Target, 4-hydroxybenzoyl-CoA thioesterase: MNNINHCCITIDYTPSFHDTDAMGVVWHGNYLKFFEKAREALFRKFNYGYKEMVDSGYVWPIVDAKIKYTAPALAEQTLEIFAKLEEYEHRIKISYLIKDKKTGKKATSGYTTQVAVSATNQEMSFVTPDIFLKCFGIIK

Starting nanobody (VHH): QLQLVESGGGLVQAGGSLRLSCTASGSTNPMGWFRQGPGKEREFVAVIFQSWGNTYYVDSVKGRFTISRDNAKNTLYLQMNSLKSEDTAVYYCAAVPPSSSRRQYWGKGTRVTVSS

Modelled complex:
Amino acid sequence: MNNINHCCITIDYTPSFHDTDAMGVVWHGNYLKFFEKAREALFRKFNYGYKEMVDSGYVWPIVDAKIKYTAPALAEQTLEIFAKLEEYEHRIKISYLIKDKKTGKKATSGYTTQVAVSATNQEMSFVTPDIFLKCFGIIK
Amino acid sequence: QLQLVESGGGLVQAGGSLRLSCTASGSTNPMGWFRQGPGKEREFVAVIFQSWGNTYYVDSVKGRFTISRDNAKNTLYLQMNSLKSEDTAVYYCAAVPPSSSRRQYWGKGTRVTVSS
Repeated sequence: MNNINHCCITIDYTPSFHDTDAMGVVWHGNYLKFFEKAREALFRKFNYGYKEMVDSGYVWPIVDAKIKYTAPALAEQTLEIFAKLEEYEHRIKISYLIKDKKTGKKATSGYTTQVAVSATNQEMSFVTPDIFLKCFGIIK
Repeated sequence: QLQLVESGGGLVQAGGSLRLSCTASGSTNPMGWFRQGPGKEREFVAVIFQSWGNTYYVDSVKGRFTISRDNAKNTLYLQMNSLKSEDTAVYYCAAVPPSSSRRQYWGKGTRVTVSS
């Protein structure tokens, strides 16, 4: 059994006016961008950021995503965005939890799912490449 | 060793339909289809994950092909509609058993020829 509880990160993000809709709240579509910020930070933490992905010869398209809105978030409200690796064997599933940093109240949760595709021949791998697993410390 | 046996290939006229089957000798997750056309590299077509039937398709077949599976029979299906000449290929079943081996297994393929 591989313990992946440490395969997570928390980042802060304070939405700007450009992230809000006409009602003054974060527009619900922008949460995918917030997930992306945390995911990029997570991958970078484990030395598998953009440059490492390119060097590995894989691209990682998102093939599924879910967002569940619990409470609105506002411009200038600092959010705590938690991202955690949930599945890694055949696809990369990352869960997200967004909270008001001050109060701890949940604003949004969700997940994304990515698959490995060879940049050379565009073939999807049904098994996550070893380079990803090594970077995340799942295999040696 | 996981064994995968494809069937259902054949000759079909453009615009027609075929249904491919692949029977696995044991439990798998995921299962999917690849194809290799004349003079081309093998390419991904579709995959289905056992958890609630999540499916993904290559863009060129979206809306025309439907992947499904019968878990009780360990059988994977590909319903191919509105076939085009560029769909001509050997179609390979691929699957991963739940073992720690992390190996992707392949069938021997079934030939689909789409005539114009």

The site lay mostly on two target loops, one carrying H90 and R91, the other E123 through V127. Binder P30, F34, F44, V47, A94, V96 and Q104 surrounded target F126, while binder R42 and R102 formed salt bridges with target E123 and D130, respectively.

Structures and binding changes alike were computed by a predictive model, not measured. Numbering is sequential along each chain, not by an antibody scheme. Each trial made substitutions in the parent, the best binder so far.

## Trial 1: N29Q/F49L

N29Q/F49L, in CDR1 and CDR2, scored far below the parent. N29 had hydrogen-bonded through its backbone to target H90, and F49 had rested against target R91. The variant could not be placed reliably. Leucine may be a poor replacement for a flat ring beside arginine, but neither substitution was tested alone.

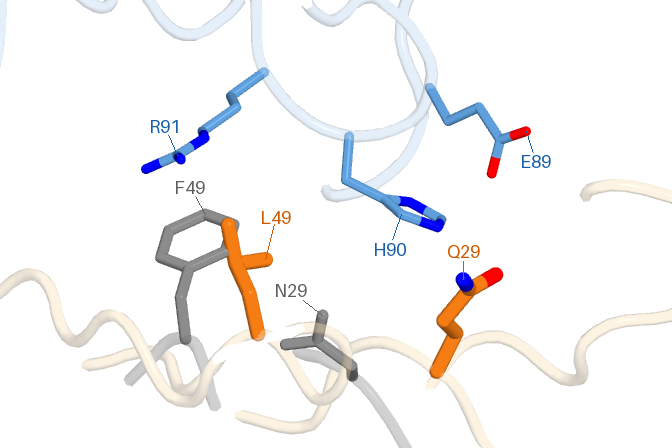
F49L and N29Q near target E89, H90 and R91, with old side chains gray, new ones orange and target residues blue. The close-ups each come from a single predicted structure, whose polar contacts are dashed; a bond that most other predictions lack is treated as absent in the text.

## Trial 2: N29D/N54L

N29D/N54L left predicted binding about the same, and the parent was kept. In CDR2, L54 settled against target D64, which asparagine had only grazed, while D29 lost the backbone hydrogen bond to target H90. The gain and loss may have cancelled.

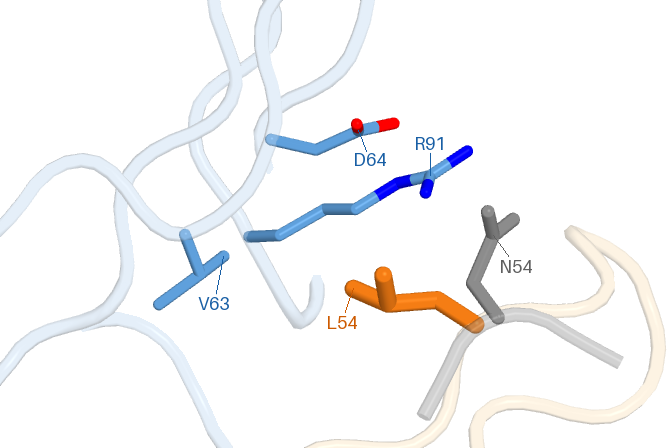
N54L beside target V63, D64 and R91.

## Trial 3: G32M/R102Y

The predicted effect of G32M/R102Y was strongly negative, and the binding geometry was uncertain. In CDR3, R102 had contacted target V127, bonded to the T128 backbone and paired with D130, a charge pairing that tyrosine cannot supply. At framework position 32, methionine may also have crowded target F126.

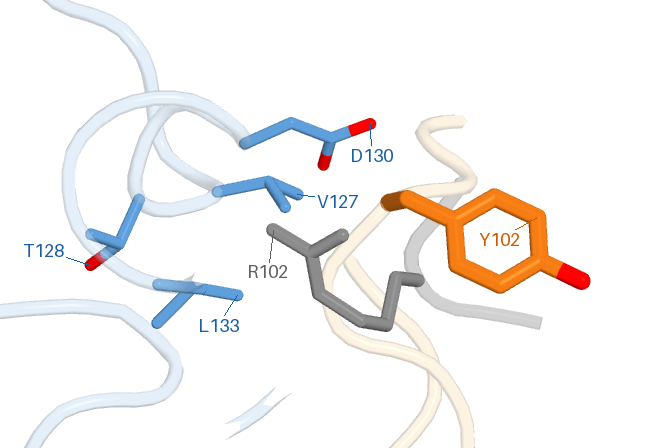
R102Y overlaid on the parent's pose, with target V127, T128, D130 and L133.

## Trial 4: Q50R/W52D

The CDR2 variant Q50R/W52D was predicted to bind far better and became the parent. Neither old residue had engaged the target consistently, nor did R50, but D52 formed a salt bridge with target R91. Binder S51 also gained a hydrogen bond to that arginine, and binder Y56 reached target V115. Charge pairing was the likeliest explanation, though R50 may have helped indirectly.

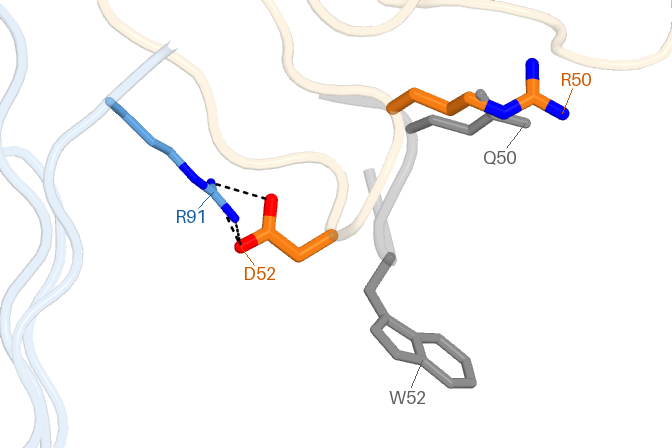
W52D and Q50R with target R91.

## Trial 5: N54D/Y56F

N54D/Y56F scored about level with the parent and was not kept. N54 had hydrogen-bonded to target D64 in this parent; D54 paired with target R91 but brought a like charge close to D64. Just past CDR2, F56 held target V63 and M124 but lost V115. These costs plausibly offset the new salt bridge.

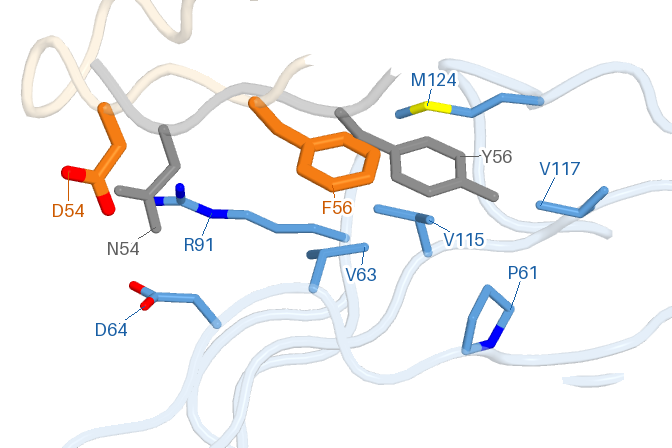
Y56F and N54D among target V63, D64, R91, V115 and M124.

## Trial 6: G32V/R102V

G32V/R102V was computed to be highly unfavorable and gave no dependable model of the complex. V102 could reproduce neither arginine's salt bridge to target D130 nor its side-chain hydrogen bonding, and V32 added a branch near target F126. As in trial 3, either position could have been responsible.

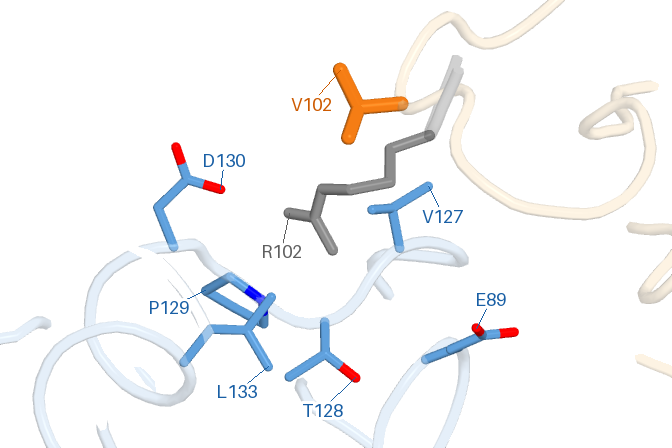
R102V superimposed on the parent's pose, near target V127, T128 and D130.

## Trial 7: D52I/A95R

D52I/A95R was predicted to bind far worse, with its placement unresolved. Isoleucine removed the acid that had paired with target R91. At the base of CDR3, a long, charged arginine may have fitted poorly where alanine had only brushed target F126.

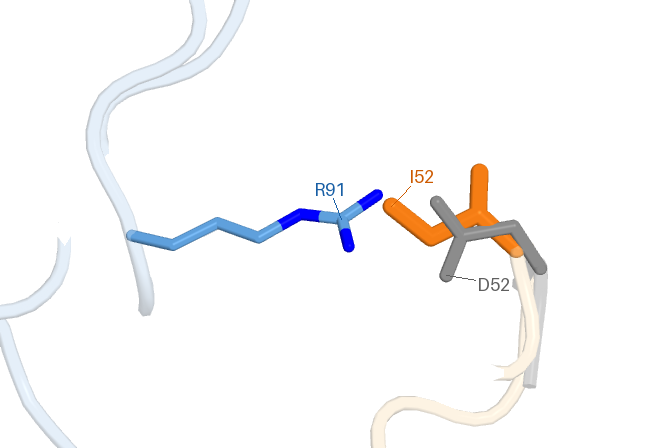
D52I laid onto the parent's pose beside target R91.

## Trial 8: P30A/N54S

P30A/N54S scored below the parent. In CDR1, proline had lain against target H90 and F126, whereas the smaller alanine reached only F126. S54 hydrogen-bonded to target R91 instead of D64, and binder Y56 lost target V115. New hydrogen bonds from binder N29 to target H90 and binder Y56 to target R91 apparently did not compensate.

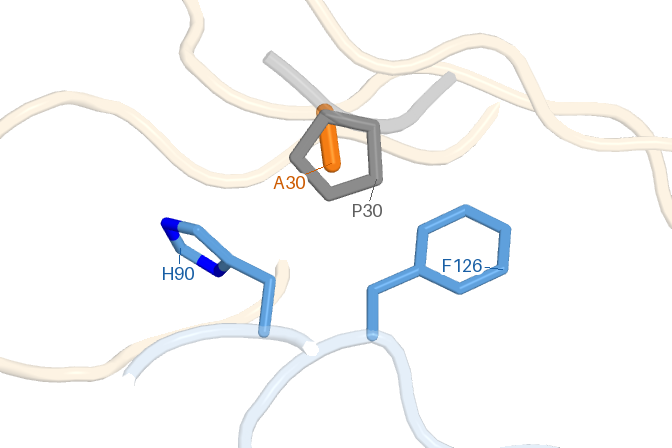
P30A with target H90 and F126.

## Trial 9: D52Y/Q104I

D52Y/Q104I had a large negative predicted effect, and no trustworthy pose emerged. In CDR3, Q104 had leaned on target F126 and hydrogen-bonded to its backbone. Isoleucine has no polar side-chain group for such a bond, and Y52 lacked the charge to pair with target R91, so both may have contributed.

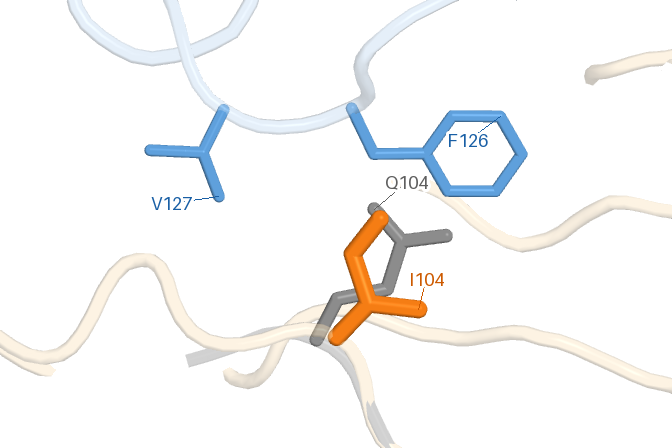
Q104I overlaid on the parent's pose, with target F126 and V127.

## Trial 10: N29D/N54L

On the current parent, N29D/N54L was predicted to bind better and was carried forward. L54 exchanged a hydrogen bond to target D64 for packing against the strand residues D64 and T113. D29 made a backbone hydrogen bond to target H90, where N29 had simply rested. Neither that bond nor the T113 contact appeared in trial 2, suggesting that the benefit depended on the setting created by Q50R/W52D.

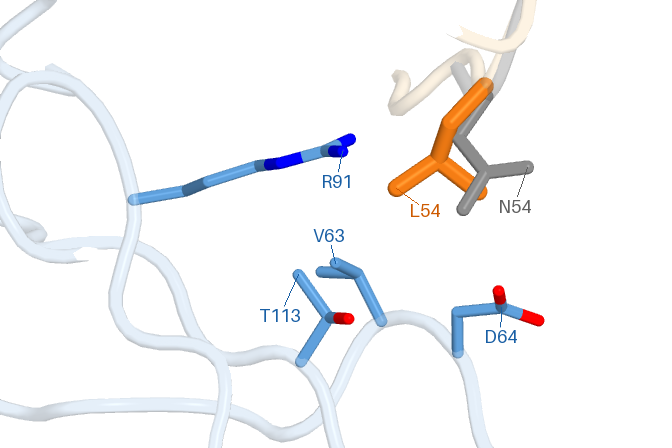
N54L among target V63, D64, R91 and T113.

## Trial 11: D52G/R103K

D52G/R103K was computed to be unfavorable. Glycine gave up the salt bridge to target R91, and K103 lost a marginal contact with target V127. Binder Y56 also left target M124, and binder Q104 lost its hydrogen bond to target F126. Extra packing by binder F49 and L54 seemed insufficient to repay these losses.

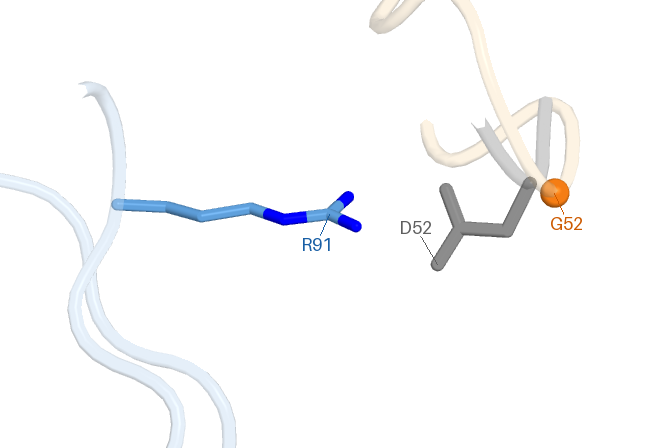
D52G beside target R91.

## Trial 12: F49L/Y56N

F49L/Y56N scored far below the parent, without a convincing bound arrangement. F49 had lain against target H90 and R91, and Y56 had covered target V63, V115 and M124. Small, polar asparagine seemed ill suited to that hydrophobic patch, although both rings were removed together.

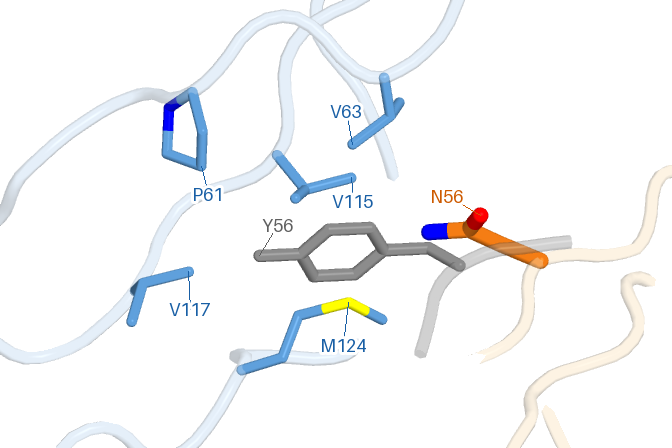
Y56N near target P61, V63, V115, V117 and M124.

## Trial 13: G32Y/Y56L

G32Y/Y56L was predicted to bind much worse. L56 retained only target V63. Y32 hydrogen-bonded to target H90 and the F126 backbone and met the F126 ring, but binder D29 lost its bond to target H90, binder P30 left target F126, and binder F34 left target E123. Despite gains elsewhere, including a salt bridge from binder D52 to target K93, the bulky tyrosine may have displaced useful neighbors.

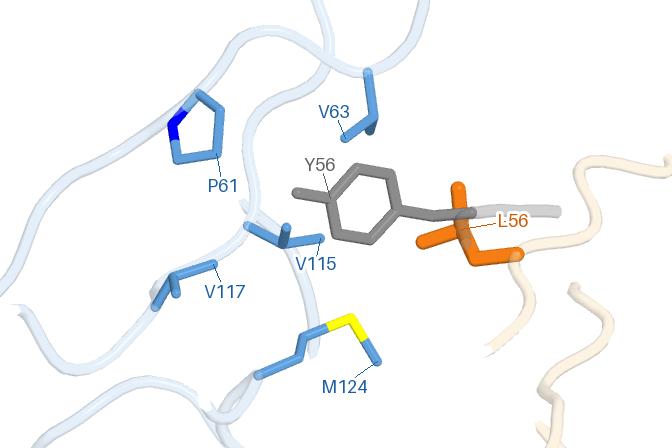
Y56L facing target V63, V115 and M124.

## Trial 14: D52N/A95L

The predicted effect of D52N/A95L was sharply negative. N52 reduced the salt bridge with target R91 to a hydrogen bond, while L95, like alanine, hardly reached target F126. Lost charge probably mattered, but the contacts did not explain why this variant fell further than the one with D52G.

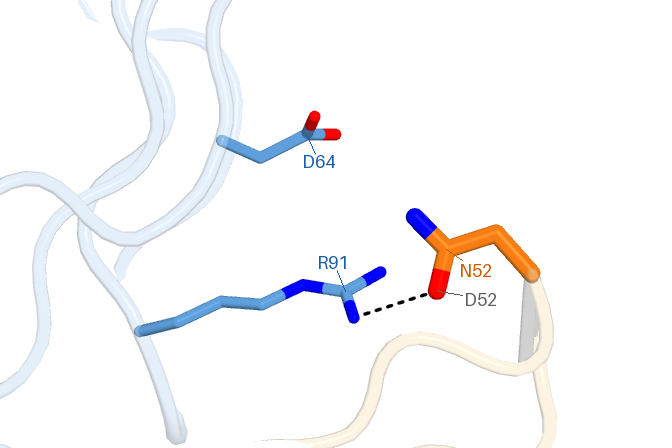
D52N with target D64 and R91.

## Trial 15: L54A/Q104K

L54A/Q104K was computed to be very unfavorable. Alanine lost the packing against target D64 and T113. K104 stayed against target F126 but dropped the hydrogen bond to its backbone and paired with target E123, which lost its bridge to binder R42. The lysine therefore seemed merely to take over an existing partner.

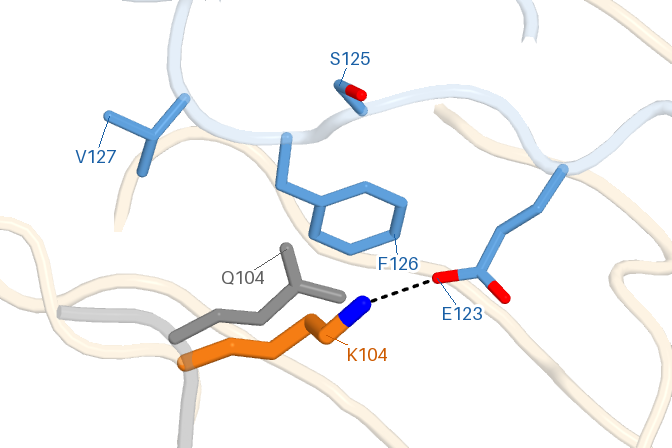
Q104K near target E123, S125, F126 and V127.

## Trial 16: D29K/P30Q

D29K/P30Q scored far below the parent. K29 formed a salt bridge with target E89 but lacked the backbone bond to H90, and Q30 added a hydrogen bond to the target F126 backbone. Meanwhile, binder S51, A94 and V96 lost their respective interactions with target R91, F126 and H90. Replacing the rigid proline may have unsettled the surrounding fit.

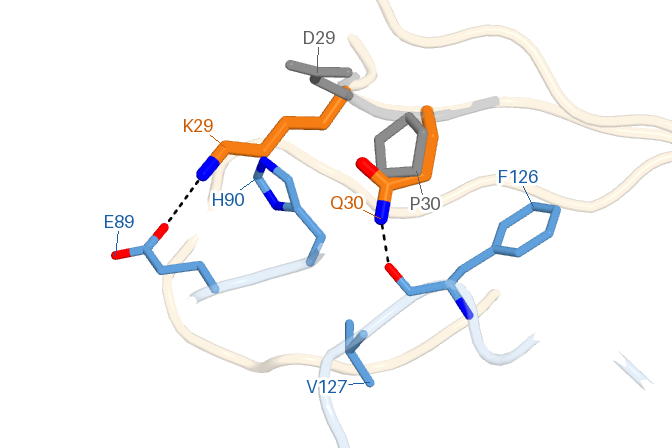
P30Q and D29K with target E89, H90, F126 and V127.

## Trial 17: S51P/A95L

S51P/A95L was predicted to bind worse. Proline removed the serine's hydrogen bond to target R91 and may have constrained CDR2. L95 lost even alanine's faint contact with target F126.

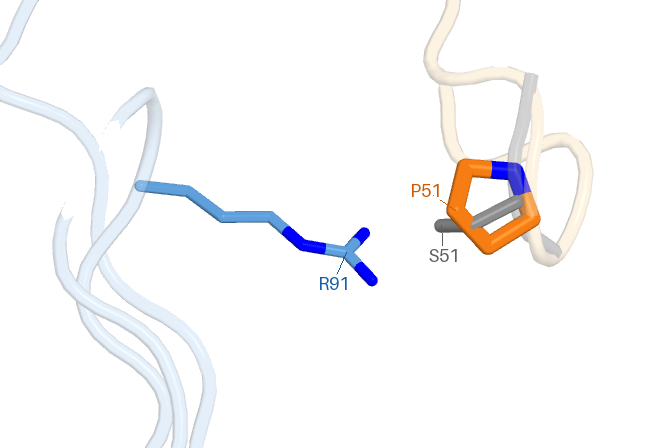
S51P beside target R91.

## The final design

The best design was the trial 10 variant, which carried N29D/Q50R/W52D/N54L. It was predicted to bind far better than the start, with a confidently modelled interface.

Final nanobody: QLQLVESGGGLVQAGGSLRLSCTASGSTDPMGWFRQGPGKEREFVAVIFRSDGLTYYVDSVKGRFTISRDNAKNTLYLQMNSLKSEDTAVYYCAAVPPSSSRRQYWGKGTRVTVSS

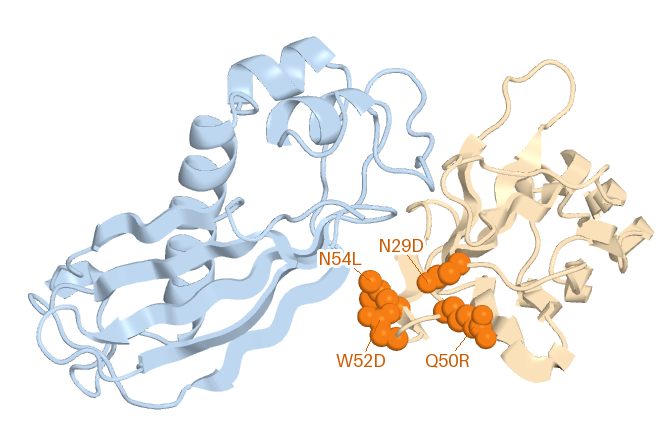
The final complex, with the target pale blue, the binder pale orange and side chains that differ from the start as orange spheres.

## What this target wants

The predictions favor a largely hydrophobic cradle for target F126, built from binder P30, F34, F44, V47, A94 and V96, with Q104 bonding to the target backbone and R42 and R102 pairing with target E123 and D130. Around target R91, they favor an acid at binder position 52, a small hydrogen-bonding residue at 51 and a ring at 49. Against the target strands, they favor an aromatic at 56 and, with R50/D52 present, leucine at 54 together with D29, whose backbone holds target H90.

Because substitutions came in pairs, these single-position preferences are inferences. The predictions argue against enlarging binder G32 or A95, replacing P30 or Q104, removing the charge at 52 or 102, and adding polar contacts at the expense of established packing.